The target is an ArsC family protein, or possibly one domain of it. Its binding site combines a largely hydrophobic strand with neighbouring loops and helices.

Target sequence: MQPPTAKELSAWQKQSGLPLKRYFNTSGLQYRALGLKERLPEMTEREQLELLAADGMLVKRPILVTDTAVLVGFRETEWEGML

The binder is a nanobody (VHH) with this starting sequence: EVQLLESGGGLVQPGGSLRLSCAASGFTDDDSLMSWVRQAPGKGPEWVSGIILYDGSIYYADSVKGRFTISRDNSKNTLYLQMNSLRAEDTAVYYCARYYVPFSPSRDYRNYRGQGTLVTVSS

The two are predicted to dock like this:
Amino acid sequence: MQPPTAKELSAWQKQSGLPLKRYFNTSGLQYRALGLKERLPEMTEREQLELLAADGMLVKRPILVTDTAVLVGFRETEWEGML
Amino acid sequence: EVQLLESGGGLVQPGGSLRLSCAASGFTDDDSLMSWVRQAPGKGPEWVSGIILYDGSIYYADSVKGRFTISRDNSKNTLYLQMNSLRAEDTAVYYCARYYVPFSPSRDYRNYRGQGTLVTVSS
Repeated sequence: MQPPTAKELSAWQKQSGLPLKRYFNTSGLQYRALGLKERLPEMTEREQLELLAADGMLVKRPILVTDTAVLVGFRETEWEGML
Repeated sequence: EVQLLESGGGLVQPGGSLRLSCAASGFTDDDSLMSWVRQAPGKGPEWVSGIILYDGSIYYADSVKGRFTISRDNSKNTLYLQMNSLRAEDTAVYYCARYYVPFSPSRDYRNYRGQGTLVTVSS
């Protein structure tokens, strides 16, 4: 398994229009161990993207990329609205 | 070349069961979500269930939870949908679909959908 690159994540974040925080696995052990709840507001978007790309355990799964949408994590109403 | 071919549809009475199959080829497991999507007459498409092939995670729409079971035979590249306790509102054309999910060196971003198999639930 290979985590997404910072370039891929940046493109998807722009396409989705979702806050970059949605891409973090906020319930994960690594998120909590790094204290990211307190640290993320101090980080630039570039720093956040590089962190996600360096540590796949931090990335919220699944990410679903379609022709028209990028969906992050399972949310039934979002998934039901896609084709 | 990607191919998705659904089968197993037919006419069944309410409360009955059917098992749909999707023969699938031409894409890798590492970057795929396989799904069932249905379209009832006169309505838009409705996602039903999906399985992420790289880790086996399974998801269902609330309308089918507890009645439908998605599964996959990795050795045959075949996706299944076991449909139990069928209702008239389950009548639709059922499509097998593939969507891209990341976490693989493979980068097939394309979405694919088969031609569908008709399920009719009627007395």

Numbering runs sequentially along each chain and follows no antibody scheme. At the start, the binder's CDR3 lies along target strand residues I63 to V65 and reaches the target's W12 and N-terminus, while CDR1, CDR2 and the framework together cover target P62, L64, F74 and W79. Every structure and binding outcome here is computed rather than measured. Each mutant is compared with the reference, meaning the best design so far.

We begin with N111L, in CDR3, where the asparagine rests against target T66. In silico, N111L should sharply lower affinity. No reliable complex emerges, so the reason must be inferred: leucine cannot hydrogen-bond through its side chain and may suit this polar loop poorly.

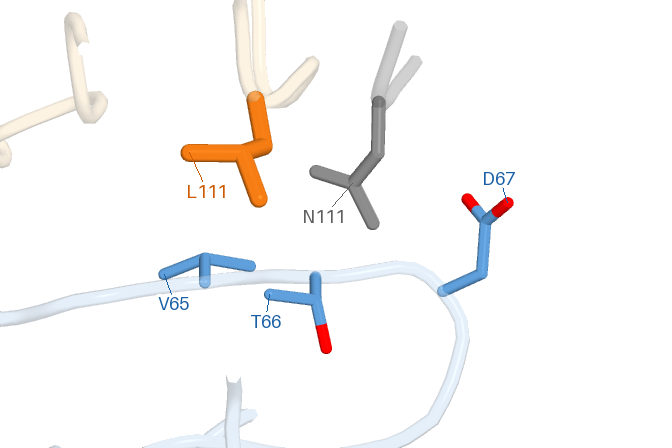
N111L is shown by target V65, T66 and D67, with the old side chain gray, the new one orange and target residues blue. In every panel, a dashed line is a polar contact in that particular model; only those that persist from model to model count as bonds in the text.

V101Y places an aromatic ring in CDR3 where valine contacts target L64. This mutant gives a large predicted loss of affinity. Its binding mode is uncertain, but tyrosine may simply be too bulky so close to the target strand.

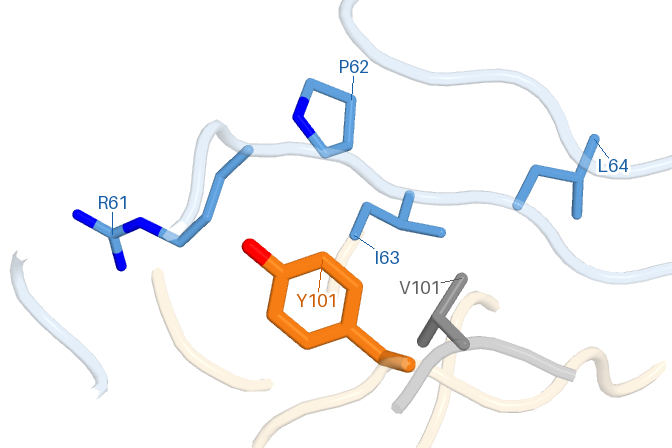
V101Y is shown beside target R61, P62, I63 and L64.

Y99L removes a CDR3 ring that lies against target T66 and L83. If this substitution is made, binding is likely to be much poorer. The mutant cannot be placed with confidence. Leucine keeps hydrophobic character, so tyrosine's reach or polar tip may be what is missed.

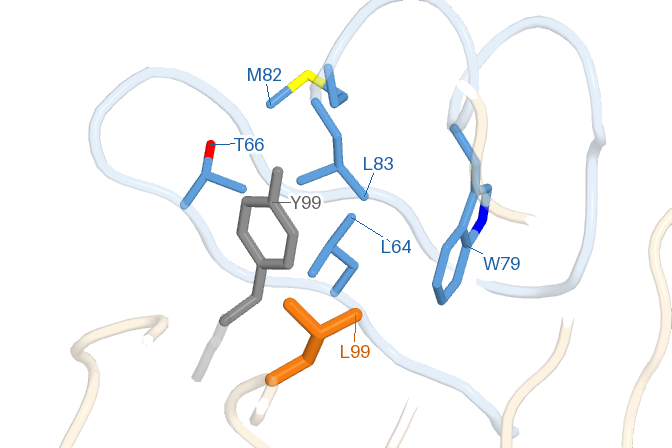
Y99L is shown among target L64, T66, W79, M82 and L83.

V101I adds just one carbon to the valine that touches target L64. The predicted outcome is a loss of affinity, milder than with tyrosine. There is no dependable structure to inspect, though the trend suggests that space here is limited.

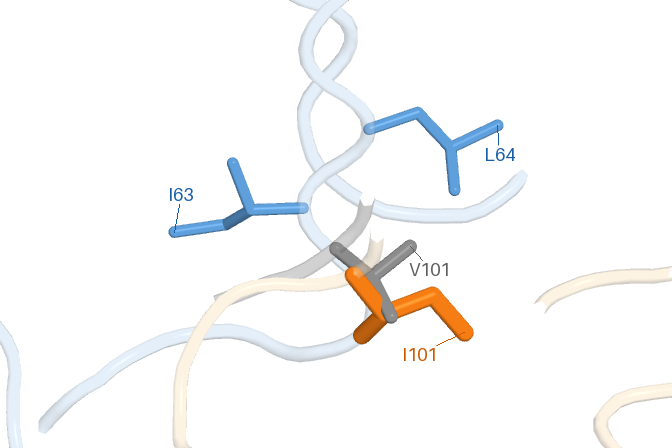
V101I is shown with target I63 and L64.

Y100V+R107K changes two CDR3 residues. Y100 leans on target V65 and shares a backbone hydrogen bond with it, while R107 forms a salt bridge with target E8. In silico, the pair should greatly reduce affinity. No clear binding mode remains. Lysine preserves the charge, which casts suspicion on valine, but the two effects cannot be separated.

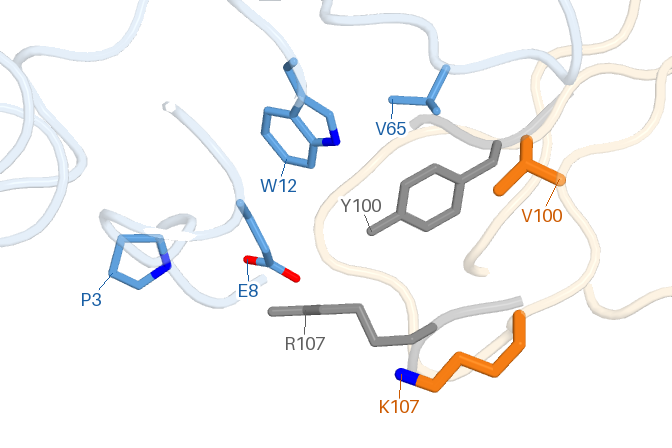
Y100V+R107K is shown with target P3, E8, W12 and V65.

F103L+N111I replaces both the CDR3 ring nestled among target M1, P3, P4, V59 and R61 and the asparagine next to target T66. Predicted affinity falls steeply, and the complex is unresolved. A second hydrophobic residue at 111 echoes N111L, although losing the ring could also contribute.

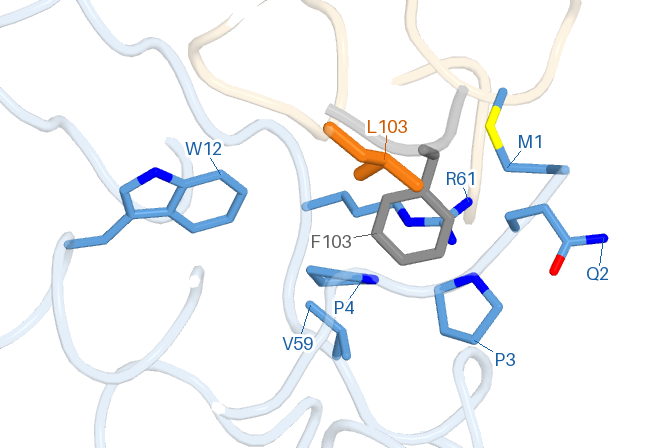
F103L is shown among target M1, Q2, P3, P4, W12, V59 and R61.

Y99R puts a long, charged side chain where tyrosine meets target T66 and L83. With this substitution, binding is likely to be poorer. Its contacts cannot be assigned reliably. Arginine does less harm than leucine, perhaps because it retains length and a polar end, yet neither supplies a ring.

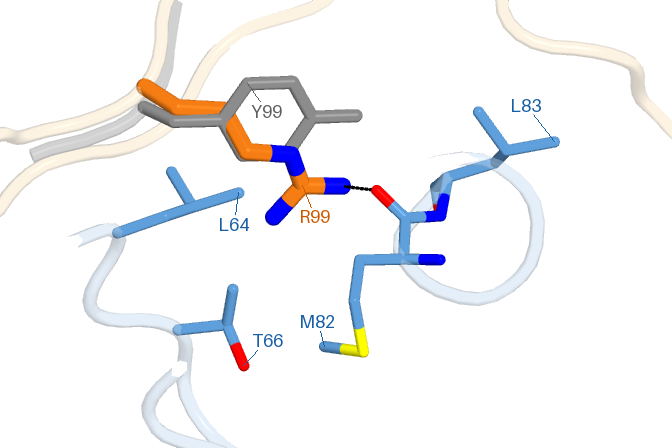
Y99R is shown with target L64, T66, M82 and L83.

Y100L alters only the tyrosine that contacts target V65 and pairs with its backbone. The predicted outcome is a large loss of affinity, with no trustworthy placement on the target. Together with the earlier valine mutant, this suggests that branched aliphatic side chains suit position 100 poorly.

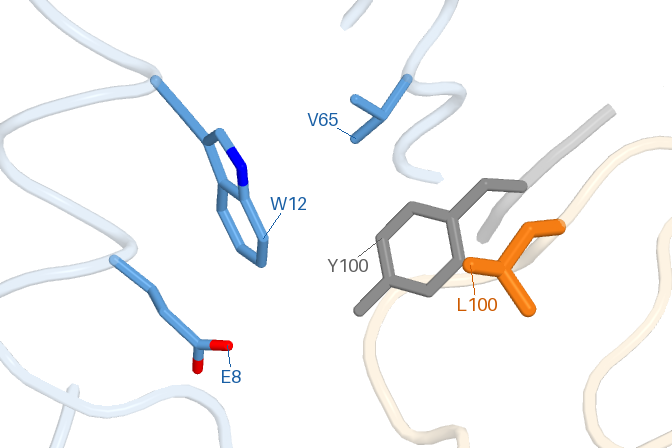
Y100L is shown near target E8, W12 and V65.

N111D turns the amide beside target T66 into a carboxylate of similar shape. In silico, N111D should raise affinity, and it becomes the reference. D111 keeps the T66 contact, also touches target D67 and hydrogen-bonds to its backbone. That bond plausibly outweighs the cost of bringing two acidic side chains together. Elsewhere, binder V37 gains contact with target L83, while binder Y99 loses it and binder W47 leaves target E80.

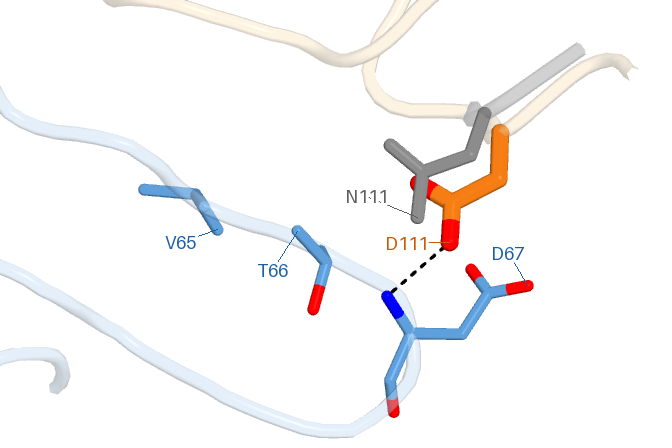
N111D is shown beside target V65, T66 and D67.

P102G removes a CDR3 proline that, in this reference, touches target W12, I63 and V65 and has a backbone hydrogen bond to target R61. Predicted affinity is about level, so the substitution is not kept. Glycine trades those contacts for a backbone pairing with target I63. Binder F103 gains target R61 and binder S104 hydrogen-bonds to target E8, but binder V101 loses target L64. The gains and losses seem to cancel.

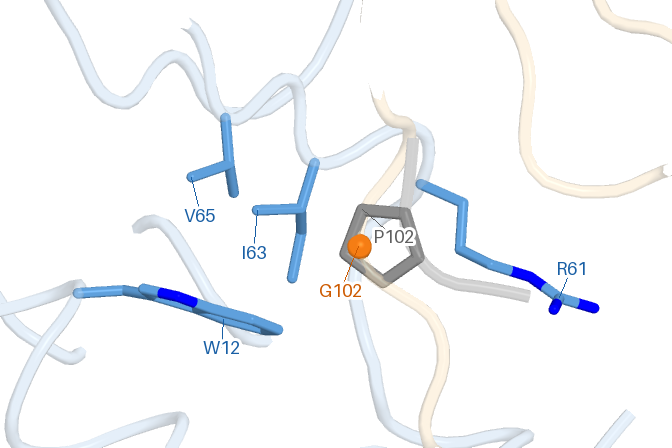
P102G is shown with target W12, R61, I63 and V65.

Y59N+P105I changes a CDR2 tyrosine lying on target F74 and W79 and a CDR3 proline touching target Q2. If both are made, binding is likely to be far poorer. No convincing complex is obtained. A small amide would cover the aromatic patch badly, though losing proline's rigidity may matter too.

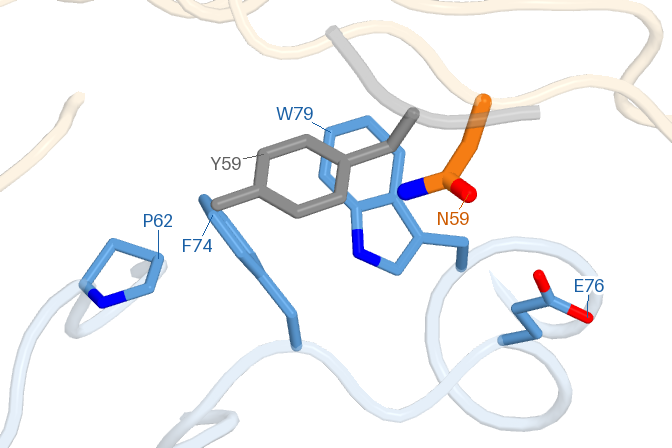
Y59N is shown near target P62, F74, E76 and W79.

Y54R replaces a CDR2 tyrosine that only grazes target R61 and P62. The predicted outcome is a loss of affinity. Arginine just brushes target M1, and binder F103 gains contact with target R61. These small shifts do not explain the result.

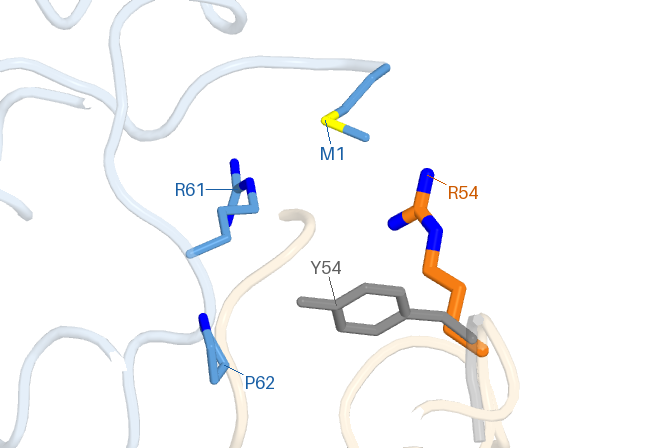
Y54R is shown with target M1, R61 and P62.

I52R introduces a charge in CDR2 where isoleucine sits against target P62. In silico, it should lower affinity severely. The mutant has no well-defined position on the target. Arginine probably fits this compact nonpolar contact badly, and nearby target R61 may repel it.

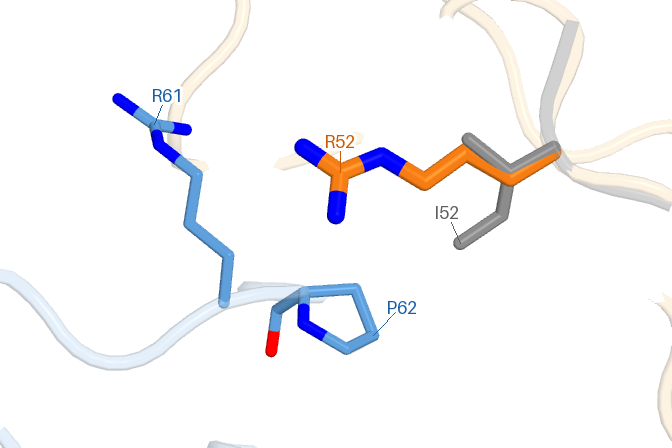
I52R, laid onto the reference's pose, is shown by target R61 and P62.

Y100R+S104G changes the tyrosine paired with target V65 and a CDR3 serine that has no lasting target contact. This mutant gives a predicted affinity gain and becomes the reference, with D111 retained. R100 keeps the backbone hydrogen bond to V65 without the side-chain packing, G104 lightly touches target Q2, and binder Y99 regains target L83. A ring at 100 thus appears dispensable in this setting. Arginine may suit the vicinity of acidic target E8, or glycine may ease the loop's turn, but neither substitution can be credited alone.

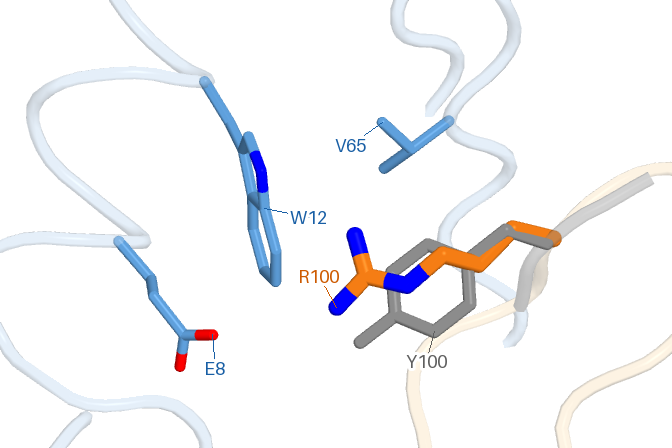
Y100R is shown near target E8, W12 and V65.

P102L enlarges the residue that now rests on target W12 and V65. With leucine here, binding is likely to be poorer. Yet it keeps both contacts and adds packing and a backbone hydrogen bond with target I63, while binder F103 gains target P4 and I63. The contacts do not account for the loss, which may reflect strain from fitting a larger side chain.

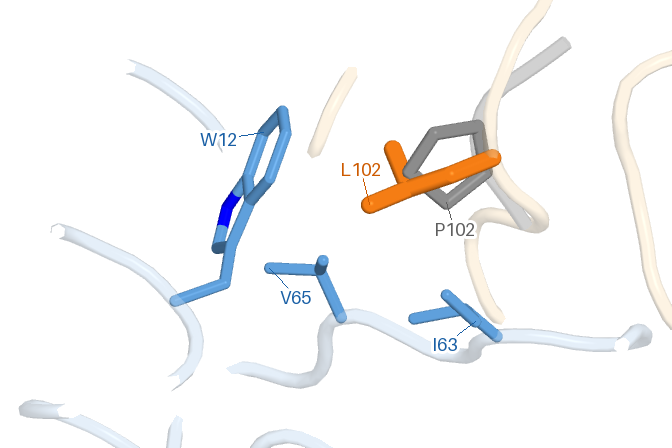
P102L is shown against target W12, I63 and V65.

I52L+G104N reshapes the side chain on target P62 and replaces the glycine that skims target Q2. The predicted outcome is a large loss of affinity. L52 still meets P62, while N104 finds no steady partner. Binder F103 gains target R61, and binder V101 loses target L64. Either altered branching at 52 or reduced backbone freedom at 104 could be responsible.

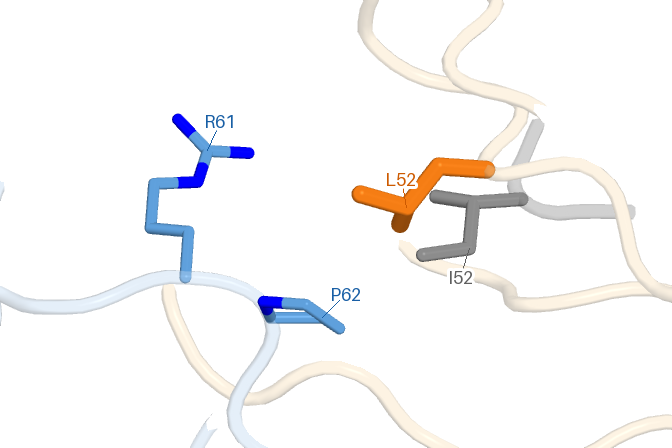
I52L is shown beside target R61 and P62.

V101A trims the valine that contacts target L64 to a methyl group. In silico, V101A should raise affinity, and it is carried into the reference. Alanine makes only glancing contact with target I63 and L64. Since isoleucine fares worse than valine and tyrosine worse still, a small residue probably lets the loop settle more comfortably along the strand.

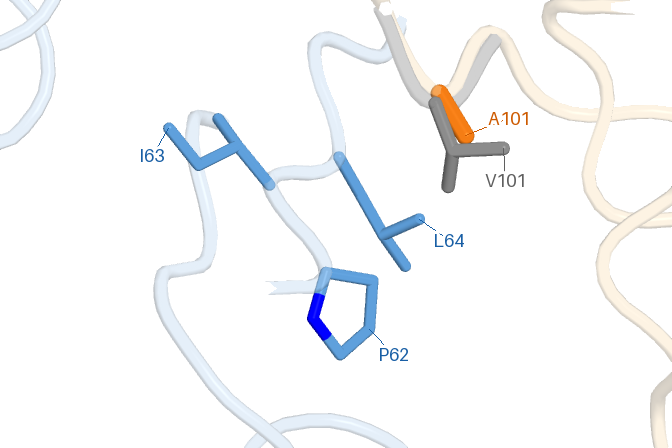
V101A is shown with target P62, I63 and L64.

P102I puts a beta-branched residue where proline meets target W12 and V65. Predicted affinity drops sharply. Like leucine, isoleucine keeps both contacts and adds packing and a backbone hydrogen bond with target I63. Glycine forms that bond too with no net penalty, so bulk is the likelier problem.

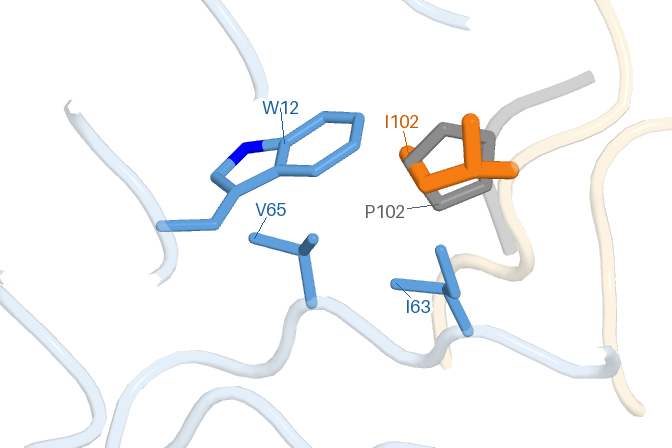
P102I is shown against target W12, I63 and V65.

Y59I exchanges the ring spanning target P62, F74 and W79 for an aliphatic side chain. If it is made, binding is likely to be much poorer. The complex cannot be modelled with confidence. As with the earlier mutant carrying asparagine here, the result is consistent with a need for a broad aromatic surface.

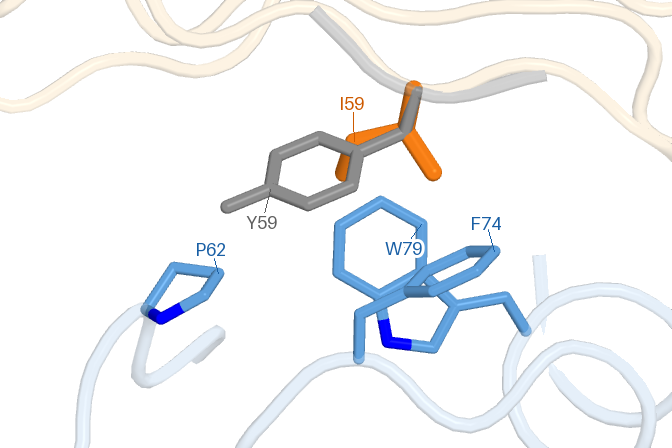
Y59I, laid onto the reference's pose, is shown by target P62, F74 and W79.

The best design overall is Y100R+V101A+S104G+N111D, which has a confidently modelled interface and is predicted to bind far better than the start.

Final sequence: EVQLLESGGGLVQPGGSLRLSCAASGFTDDDSLMSWVRQAPGKGPEWVSGIILYDGSIYYADSVKGRFTISRDNSKNTLYLQMNSLRAEDTAVYYCARYRAPFGPSRDYRDYRGQGTLVTVSS

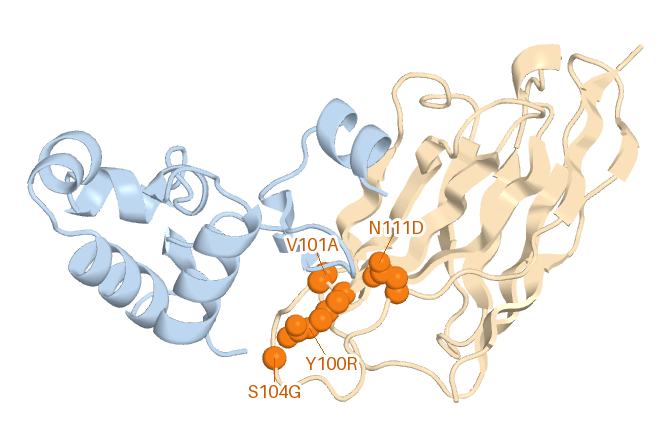
The whole final complex is shown with the target pale blue, the binder pale orange and the side chains that differ from the start as orange spheres.

Against this target, the predictions favor a binder that covers the hydrophobic surface and hydrogen-bonds to the backbone beside it. Binder L33, W47 and Y59 surround target W79, I52 sits on target P62, and Y99 reaches target T66 and L83. Tyrosine is preferred at 59 and 99 and isoleucine at 52, while the case for L33 and W47 rests on contacts alone.

Along CDR3, the predictions favor backbone pairing between binder position 100 and target V65, with arginine at 100 and glycine at 104 supported as a pair. They also favor alanine at 101, proline or glycine at 102, and aspartate at 111 to engage the backbone of target D67. They argue against branched aliphatic residues at 59, 99, 100 and 111, arginine at 52, 54 or 99, and extra bulk at 101 or 102, even where that bulk adds contacts.